An arginine projects from a helical stretch of the target, a DUF982 domain-containing protein from Pseudomonadota, with a threonine and two histidines about a turn away. The binder is a nanobody of 121 residues.

Target sequence: MNDRMFDSPVFIKNGNNFIQEIACLEDALEFLYEWPKPRRTPIYHTAVRACQHAFQSDYPLAFAKSAFEGFARSAKVLEELAVPPAWMTSRNSGHGGKVA

Starting nanobody: EVQLVESGGGTVQPGGSLRLSCEVSGTIFRIIMAGWDRQAPGKQRELVATIFDDGSTTYADSVKGRFAISRDKDKNTVYLEMNNLKPEDTAVYYCDVFYLDRSGEFLLSSWGQGTQVTVSS

Modelled complex:
Amino acid sequence: MNDRMFDSPVFIKNGNNFIQEIACLEDALEFLYEWPKPRRTPIYHTAVRACQHAFQSDYPLAFAKSAFEGFARSAKVLEELAVPPAWMTSRNSGHGGKVA
Amino acid sequence: EVQLVESGGGTVQPGGSLRLSCEVSGTIFRIIMAGWDRQAPGKQRELVATIFDDGSTTYADSVKGRFAISRDKDKNTVYLEMNNLKPEDTAVYYCDVFYLDRSGEFLLSSWGQGTQVTVSS
């Protein structure tokens, strides 16, 4: 059983006032794998390495989360509000989509 | 901010060896993770090797058993030992790091200029 939940979610701006919740390592990897190839910078690749390592081992999730946040900040998609209101996350599927 | 300088590339015959170095300088306190990527002309970037601060490493399947990544914790330097080189290893090699700066921030580097490795018969 792999427990890959972050200690707190990372929130991603999806344009048009949508906020996407990245709550776990799998959410982060899915987001990274869908990121457009022409926009894959060195910072992107470093985040991928950190998240893949945490996925495959006991590597601290906090480091992988920090690397993903660094990527998201660099890409100007990181929402830095501590906790967005629930109405801003109406398209959030990070928890619900994986457990059922 | 940090700066990365890759070096140690060159031209070798198939079966030859090279040792790449990545010198990391700037306002860095601790490297958390470092890696080498490569890009051949007309091809997409490829992850080659990664070393983490717990000492663990990962490698692309195409280089397992031939390449070894290591680091000198005292000098903030990352190495890639490349043995039994093949023409398919020809590329520009880049390093990257995830690091903790002196202010306590986790940051990601950009690539440097890279170092050319050419394997030709």
């Amino acid at each position: 059983m792999n427990d890959r939940m972050f200690d707190s979610p990372v929130f991603i701006k999806n344009g048009n006032n949508f906020i996407q919740e990245i709550a776990c390592l799998e959410d982060a990897l899915e987001f990274l794998y869908e990121w457009p190839k022409p926009r894959r910078t060195p910072i992107y690749h470093t985040a991928v390495r950190a998240c893949q390592h945490a996925f495959q081992s006991d590597y601290p999730l906090a480091f992988a989360k920090s690397a993903f946040e660094g990527f998201a900040r660099s890409a100007k998609v990181l929402e830095e509000l501590a906790v967005p209101p629930a109405w801003m996350t109406s398209r959030n599927s990070g928890h619900g989509g994986k457990v059922a | 901010e940090v700066q990365l300088v890759e070096s140690g590339g060159g031209t070798v015959q198939p079966g030859g060896s090279l040792r790449l170095s990545c010198e990391v300088s700037g306002t860095i306190f601790r490297i958390i993770m470092a890696g080498w990527d490569r890009q051949a002309p007309g091809k997409q970037r490829e992850l080659v090797a990664t070393i983490f601060d717990d000492g663990s490493t990962t490698y692309a399947d195409s280089v397992k058993g031939r390449f070894a990544i290591s680091r000198d914790k005292d000098k903030n330097t990352v190495y890639l030992e490349m043995n039994n080189l093949k023409p398919e290893d020809t590329a520009v090699y880049y390093c990257d790091v995830f690091y903790l700066d002196r202010s306590g921030e986790f940051l990601l580097s950009s690539w440097g200029q890279g170092t050319q490795v050419t394997v030709s018969s």

All structures and binding outcomes here are computer predictions, and none has been measured. Residues are numbered sequentially along each chain, not by an antibody scheme. Every swap is in the nanobody, and each step is compared with the parent, the best design so far. The first parent is the starting sequence, which the modelling cannot place reliably on the target.

Step 1 combines Gly35Tyr in CDR1 with Phe52Glu in CDR2 and underperforms in silico. One swap adds a bulky ring and the other trades a ring for a charge. Neither design has a dependable pose, so contacts cannot explain the loss.

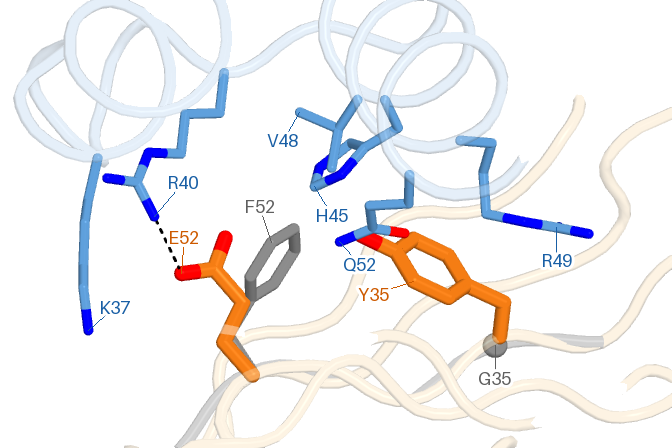
Gly35Tyr and Phe52Glu near the target's His45, Val48 and Arg49, with the parent overlaid on the new pose, old side chains gray, new ones orange and target residues blue. Here and below, any dashes link polar atoms that lie close in one sampled model; a bond that most other predictions lack is treated as absent in the text.

In step 2, Met33Gly in CDR1 and Phe52Leu are predicted to bind worse. Both remove hydrophobic surface, which may be the cost, although the binder's placement stays uncertain.

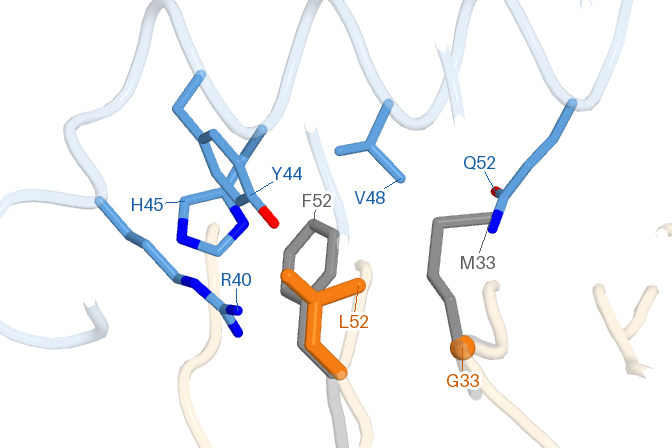
Met33Gly and Phe52Leu, with the parent overlaid, near the target's Tyr44, His45 and Val48.

Step 3 makes Asp53Leu and Asp54Ser, and the variant underperforms in silico. CDR2 gives up two adjacent negative charges, and no trustworthy pose emerges to show which matters.

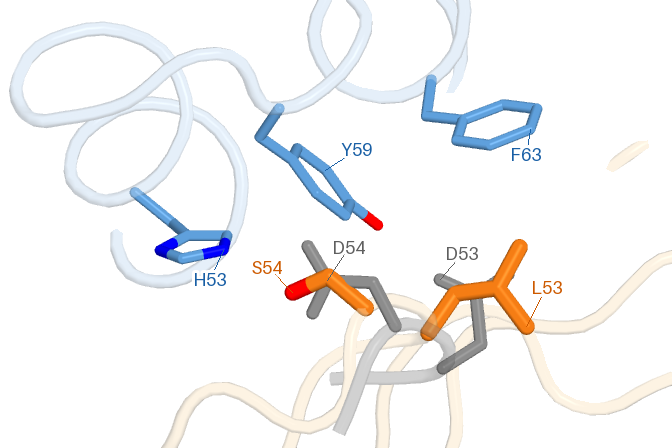
Asp53Leu and Asp54Ser with the target's His53, Tyr59 and Phe63.

With Ser56Glu in CDR2 and Asp96Tyr in CDR3, step 4 is predicted to bind worse. The pair adds an acid to one loop and replaces an acid with a large ring in the other. The docking remains unsettled.

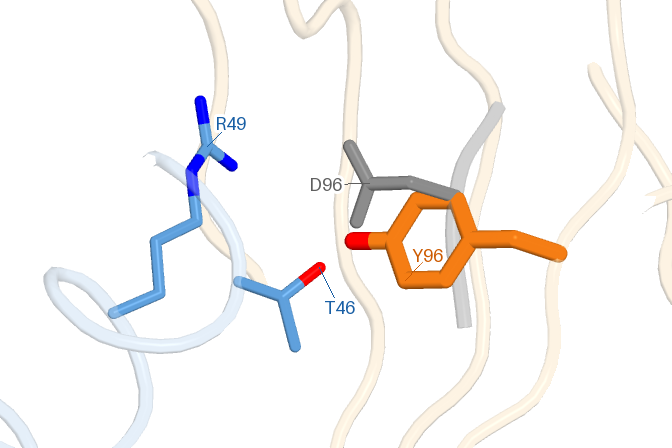
Asp96Tyr with the target's Thr46 and Arg49.

Step 5 pairs Ser56Asp with the same Asp96Tyr and also underperforms in silico, again without a reliable pose. The shared tyrosine is a natural suspect, but both steps also put an acid at position 56, so the effects cannot be separated.

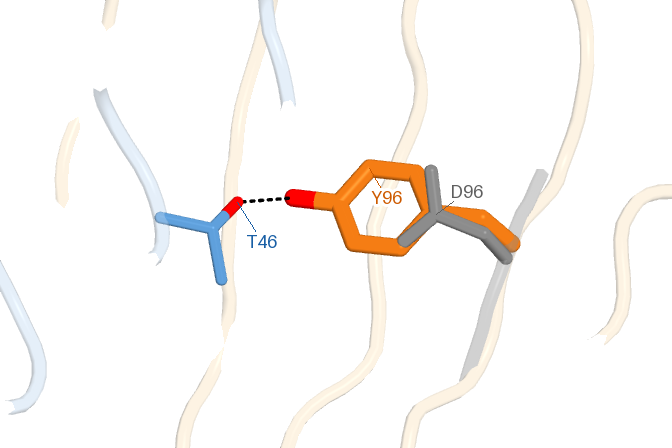
Asp96Tyr, with the parent overlaid, beside the target's Thr46.

Asp54Phe in CDR2 and Ser110Thr in CDR3, in step 6, leave predicted binding about the same. Even a drastic change from acid to aromatic ring makes little difference in this pair, and the binder finds no definite site.

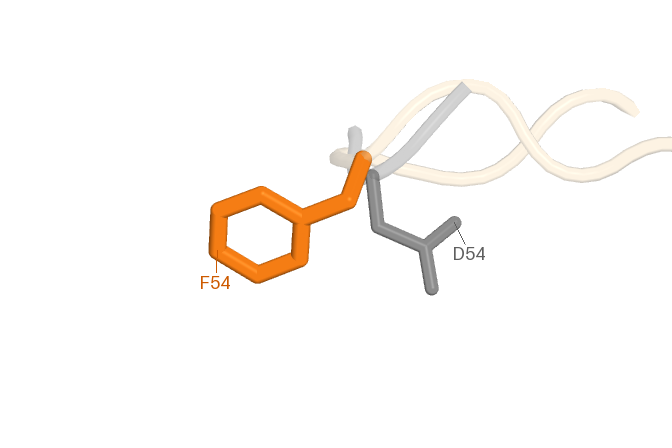
Asp54Phe, with the parent overlaid and no target residue close enough to draw.

Step 7, Met33Phe with Asp54Thr, performs on a par with the parent in silico. A rigid ring replaces a flexible hydrophobic chain and CDR2 loses a charge, without settling the pose.

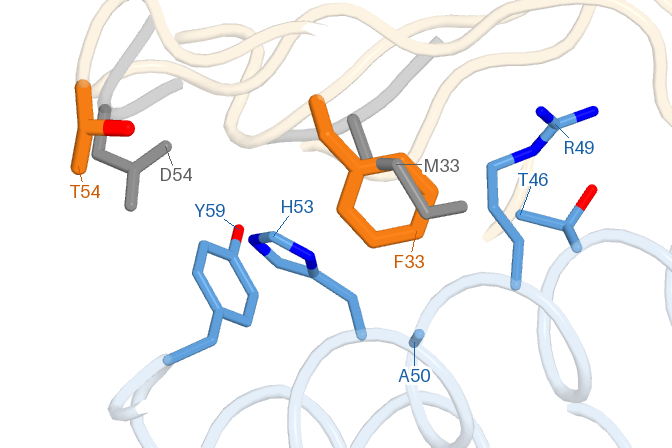
Met33Phe and Asp54Thr with the target's Thr46, Arg49, Ala50, His53 and Tyr59.

For step 8, Gly35Gln in CDR1 and Ser109Met in CDR3, the prediction is worse binding. Both lengthen small residues. As in step 1, a side chain at position 35 may crowd its neighbours, but there are no dependable contacts to check.

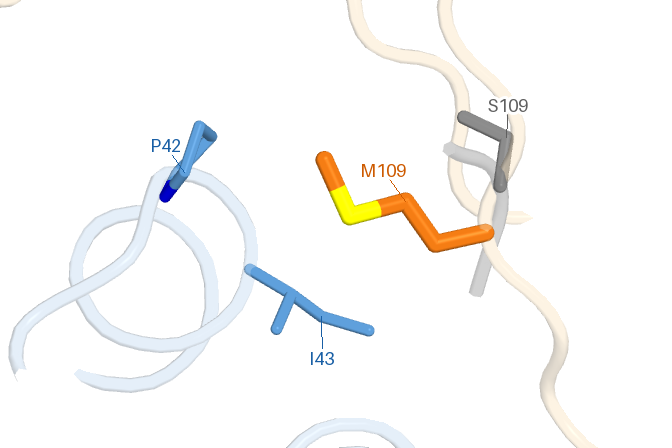
Ser109Met, with the parent overlaid, near the target's Pro42 and Ile43.

Step 9 introduces Met33Glu and Ser109Ala and underperforms in silico. Position 33 becomes charged and position 109 loses its hydroxyl. The placement is still unclear, though steps 2, 7 and 9 together hint that position 33 prefers a sizeable hydrophobic group.

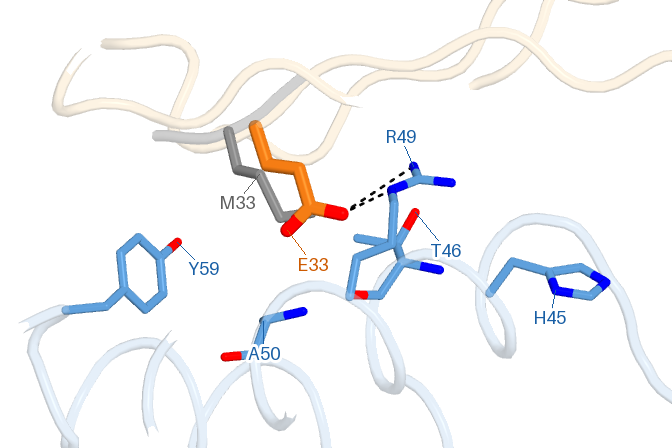
Met33Glu with the target's His45, Thr46, Arg49, Ala50 and Tyr59.

In step 10, Thr50Asp in CDR2 and Leu108Met in CDR3 are predicted to bind about as well as the parent. The added acid and the conservative hydrophobic exchange leave the complex poorly defined.

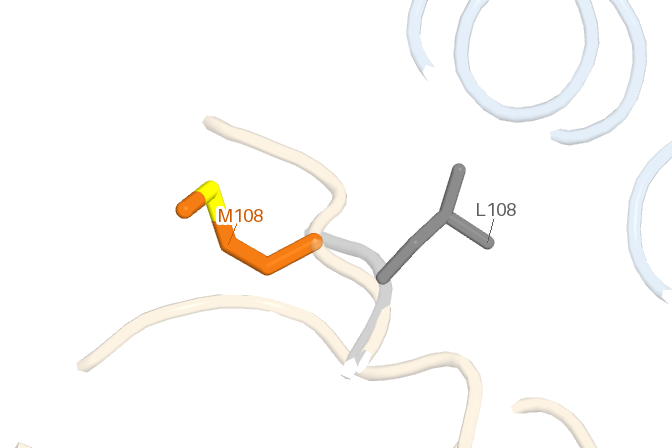
Leu108Met, with the parent overlaid and no target residue within drawing range.

Phe52Asn and Asp96Thr make up step 11, which is predicted to bind worse. A ring and a charge both give way to small polar groups. No firm pose explains the result, but both positions have featured in earlier losses.

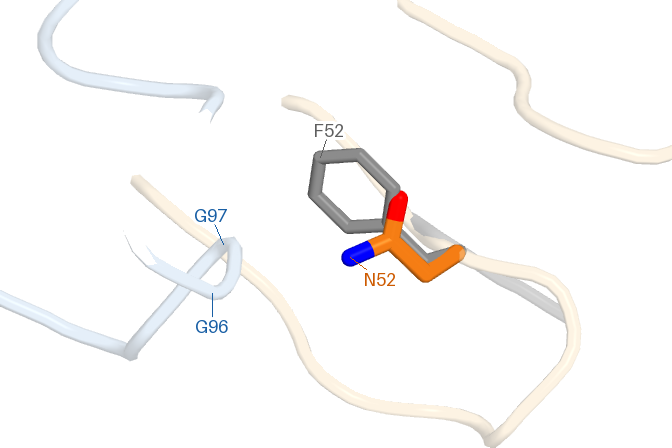
Phe52Asn, with the parent overlaid, near the target's Gly96 and Gly97.

Step 12, Phe106Leu with Leu108Val, roughly matches the parent in silico. These CDR3 side chains shrink but stay hydrophobic, which appears to be tolerated, and the docking remains ambiguous.

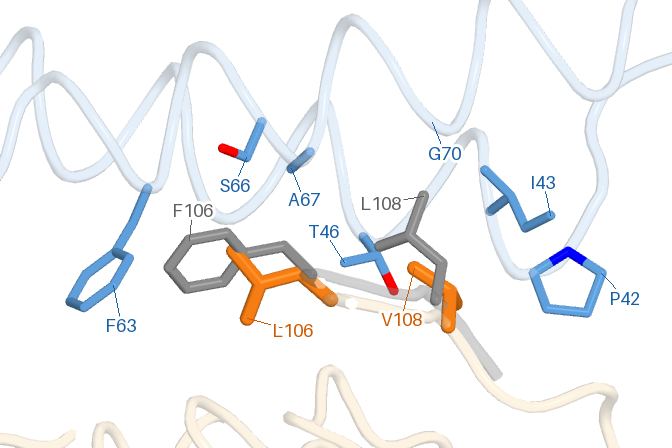
Phe106Leu and Leu108Val with the target's Ile43, Thr46, Phe63, Ser66 and Ala67.

Step 13 carries Phe52Tyr and Asp53Val and underperforms in silico. This time the ring at position 52 survives with an added hydroxyl, while the neighbouring acid turns hydrophobic. Without a credible pose, either could be responsible.

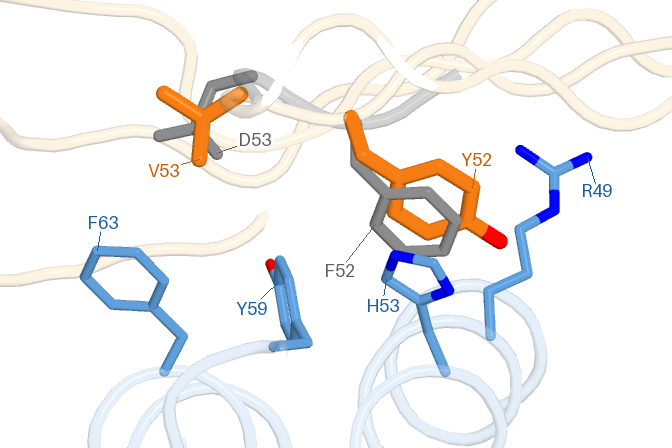
Phe52Tyr and Asp53Val with the target's Arg49, His53, Tyr59 and Phe63.

Asp53Leu and Phe106Val, in step 14, are predicted to bind worse, and the interface is again unresolved. Steps 3, 13 and 14 all make position 53 hydrophobic and all lose ground, suggesting that the aspartate is useful. The starting sequence remains the parent.

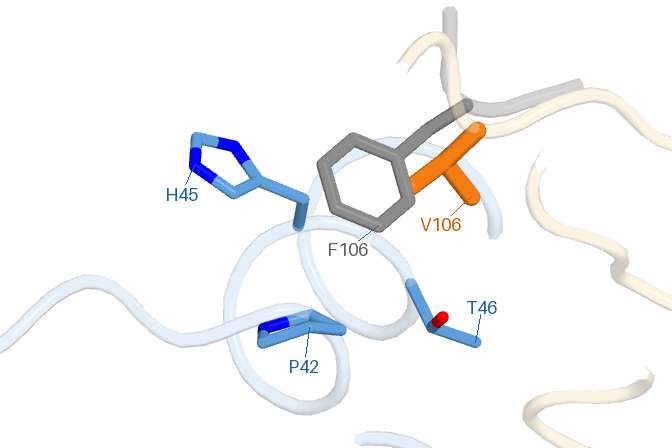
Phe106Val, with the parent overlaid, near the target's Pro42, His45 and Thr46.

Step 15 combines Arg30Tyr in CDR1 with Ser109Asp in CDR3 and outperforms the parent in silico. Contacts can now be assigned. Asp109 lies against the target's helical Thr46 and hydrogen-bonds to it, whereas Tyr30 makes no consistent contact with the target.

A carboxylate is a good acceptor for a threonine hydroxyl, and the methionine and alanine tried at position 109 offer nothing comparable. That bond may help anchor the binder. However, removing Arg30 could also help beside a helix that carries its own arginine, and neither swap is tested alone. Both are carried into the new parent.

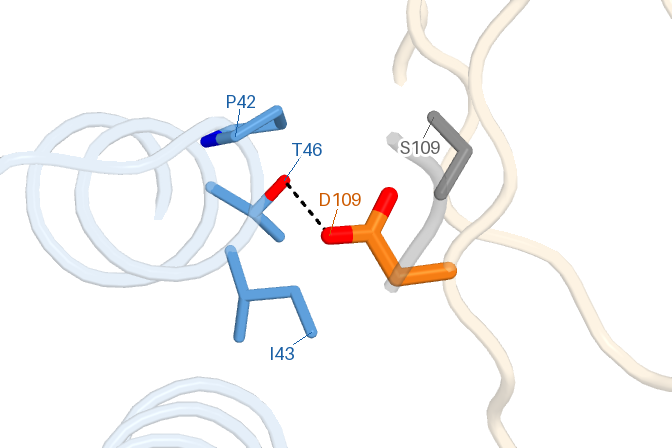
Ser109Asp with the target's Pro42, Ile43 and Thr46.

Step 16 adds Met33Phe and Ser56Glu and is predicted to bind far better than that parent. Met33 already rests against the target's Thr46, Arg49 and Ala50. Phe33 keeps these contacts and also reaches the target's loop residue Tyr59, so the broad ring plausibly fills the space between helix and loop more fully. In CDR2, Ser56 hydrogen-bonds to the target's His53, while the longer Glu56 leans against that residue instead.

The interface also shifts elsewhere. The binder's Asp96 exchanges its salt bridge with the target's Arg49 for a hydrogen bond to Thr46. The binder's Ile32 no longer packs against the target's Tyr59, and its Gln44 leaves the target's Lys37. Neither swap can take sole credit, and each appears earlier without a gain, in steps 7 and 4. Their benefit may depend on each other or on the swaps from step 15. Both are kept.

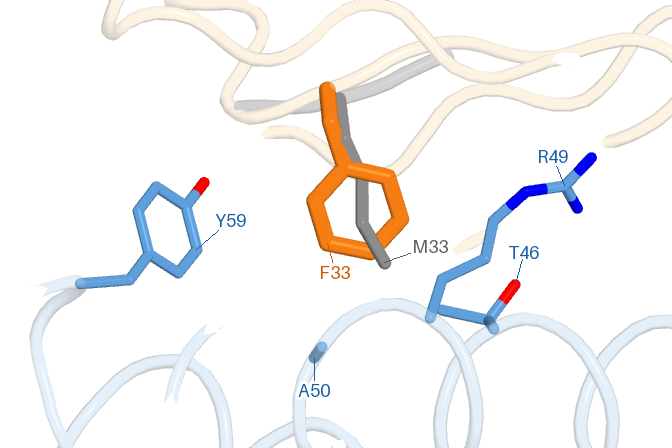
Met33Phe with the target's Thr46, Arg49, Ala50 and Tyr59.

The best design overall carries Arg30Tyr, Met33Phe, Ser56Glu and Ser109Asp. It is predicted to bind far better than the start, with an interface modelled at moderate confidence.

Final nanobody: EVQLVESGGGTVQPGGSLRLSCEVSGTIFYIIFAGWDRQAPGKQRELVATIFDDGETTYADSVKGRFAISRDKDKNTVYLEMNNLKPEDTAVYYCDVFYLDRSGEFLLDSWGQGTQVTVSS

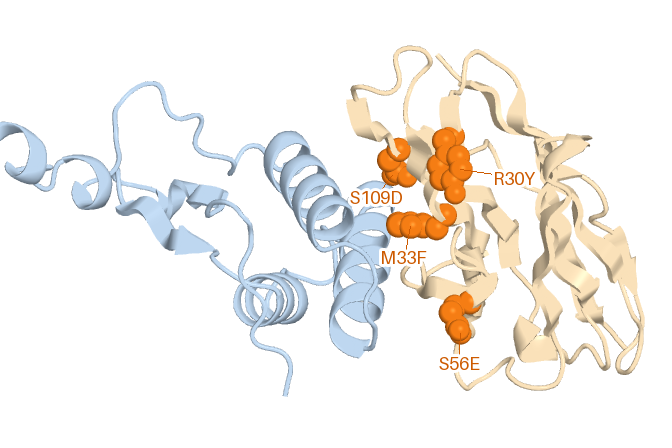
The whole final complex, with the target pale blue, the binder pale orange and side chains that differ from the start as orange spheres.

The predictions favor a binder that surrounds the target's Arg49 with both polar and nonpolar partners. The nanobody supplies a salt bridge from framework Asp37, hydrogen bonds from Thr50 and the backbone of Trp36 and Ala49, and packing from Phe33, Leu47 and Phe52. The target's Thr46 appears to suit short hydrogen-bond acceptors, here Asp96 and Asp109.

At the target's His53 and Tyr59, the favored arrangement is aromatic rings bordered by acids. The binder's Phe52 touches both residues and Phe33 touches the tyrosine, while Asp53 hydrogen-bonds to the tyrosine, Asp54 hydrogen-bonds to the histidine and Glu56 packs beside it. Hydrophobic side chains cover the flanks, with the binder's Trp111 on the target's Pro42 and Ile43, Phe98 on Ala67, and Ile32 and Leu107 on Phe63.

The predictions disfavor replacing the binder's Phe52 or Asp96, making position 53 hydrophobic, enlarging Gly35, and putting glycine or glutamate at position 33. These cautions are tentative, since each comes from paired swaps in designs that could not be placed reliably on the target.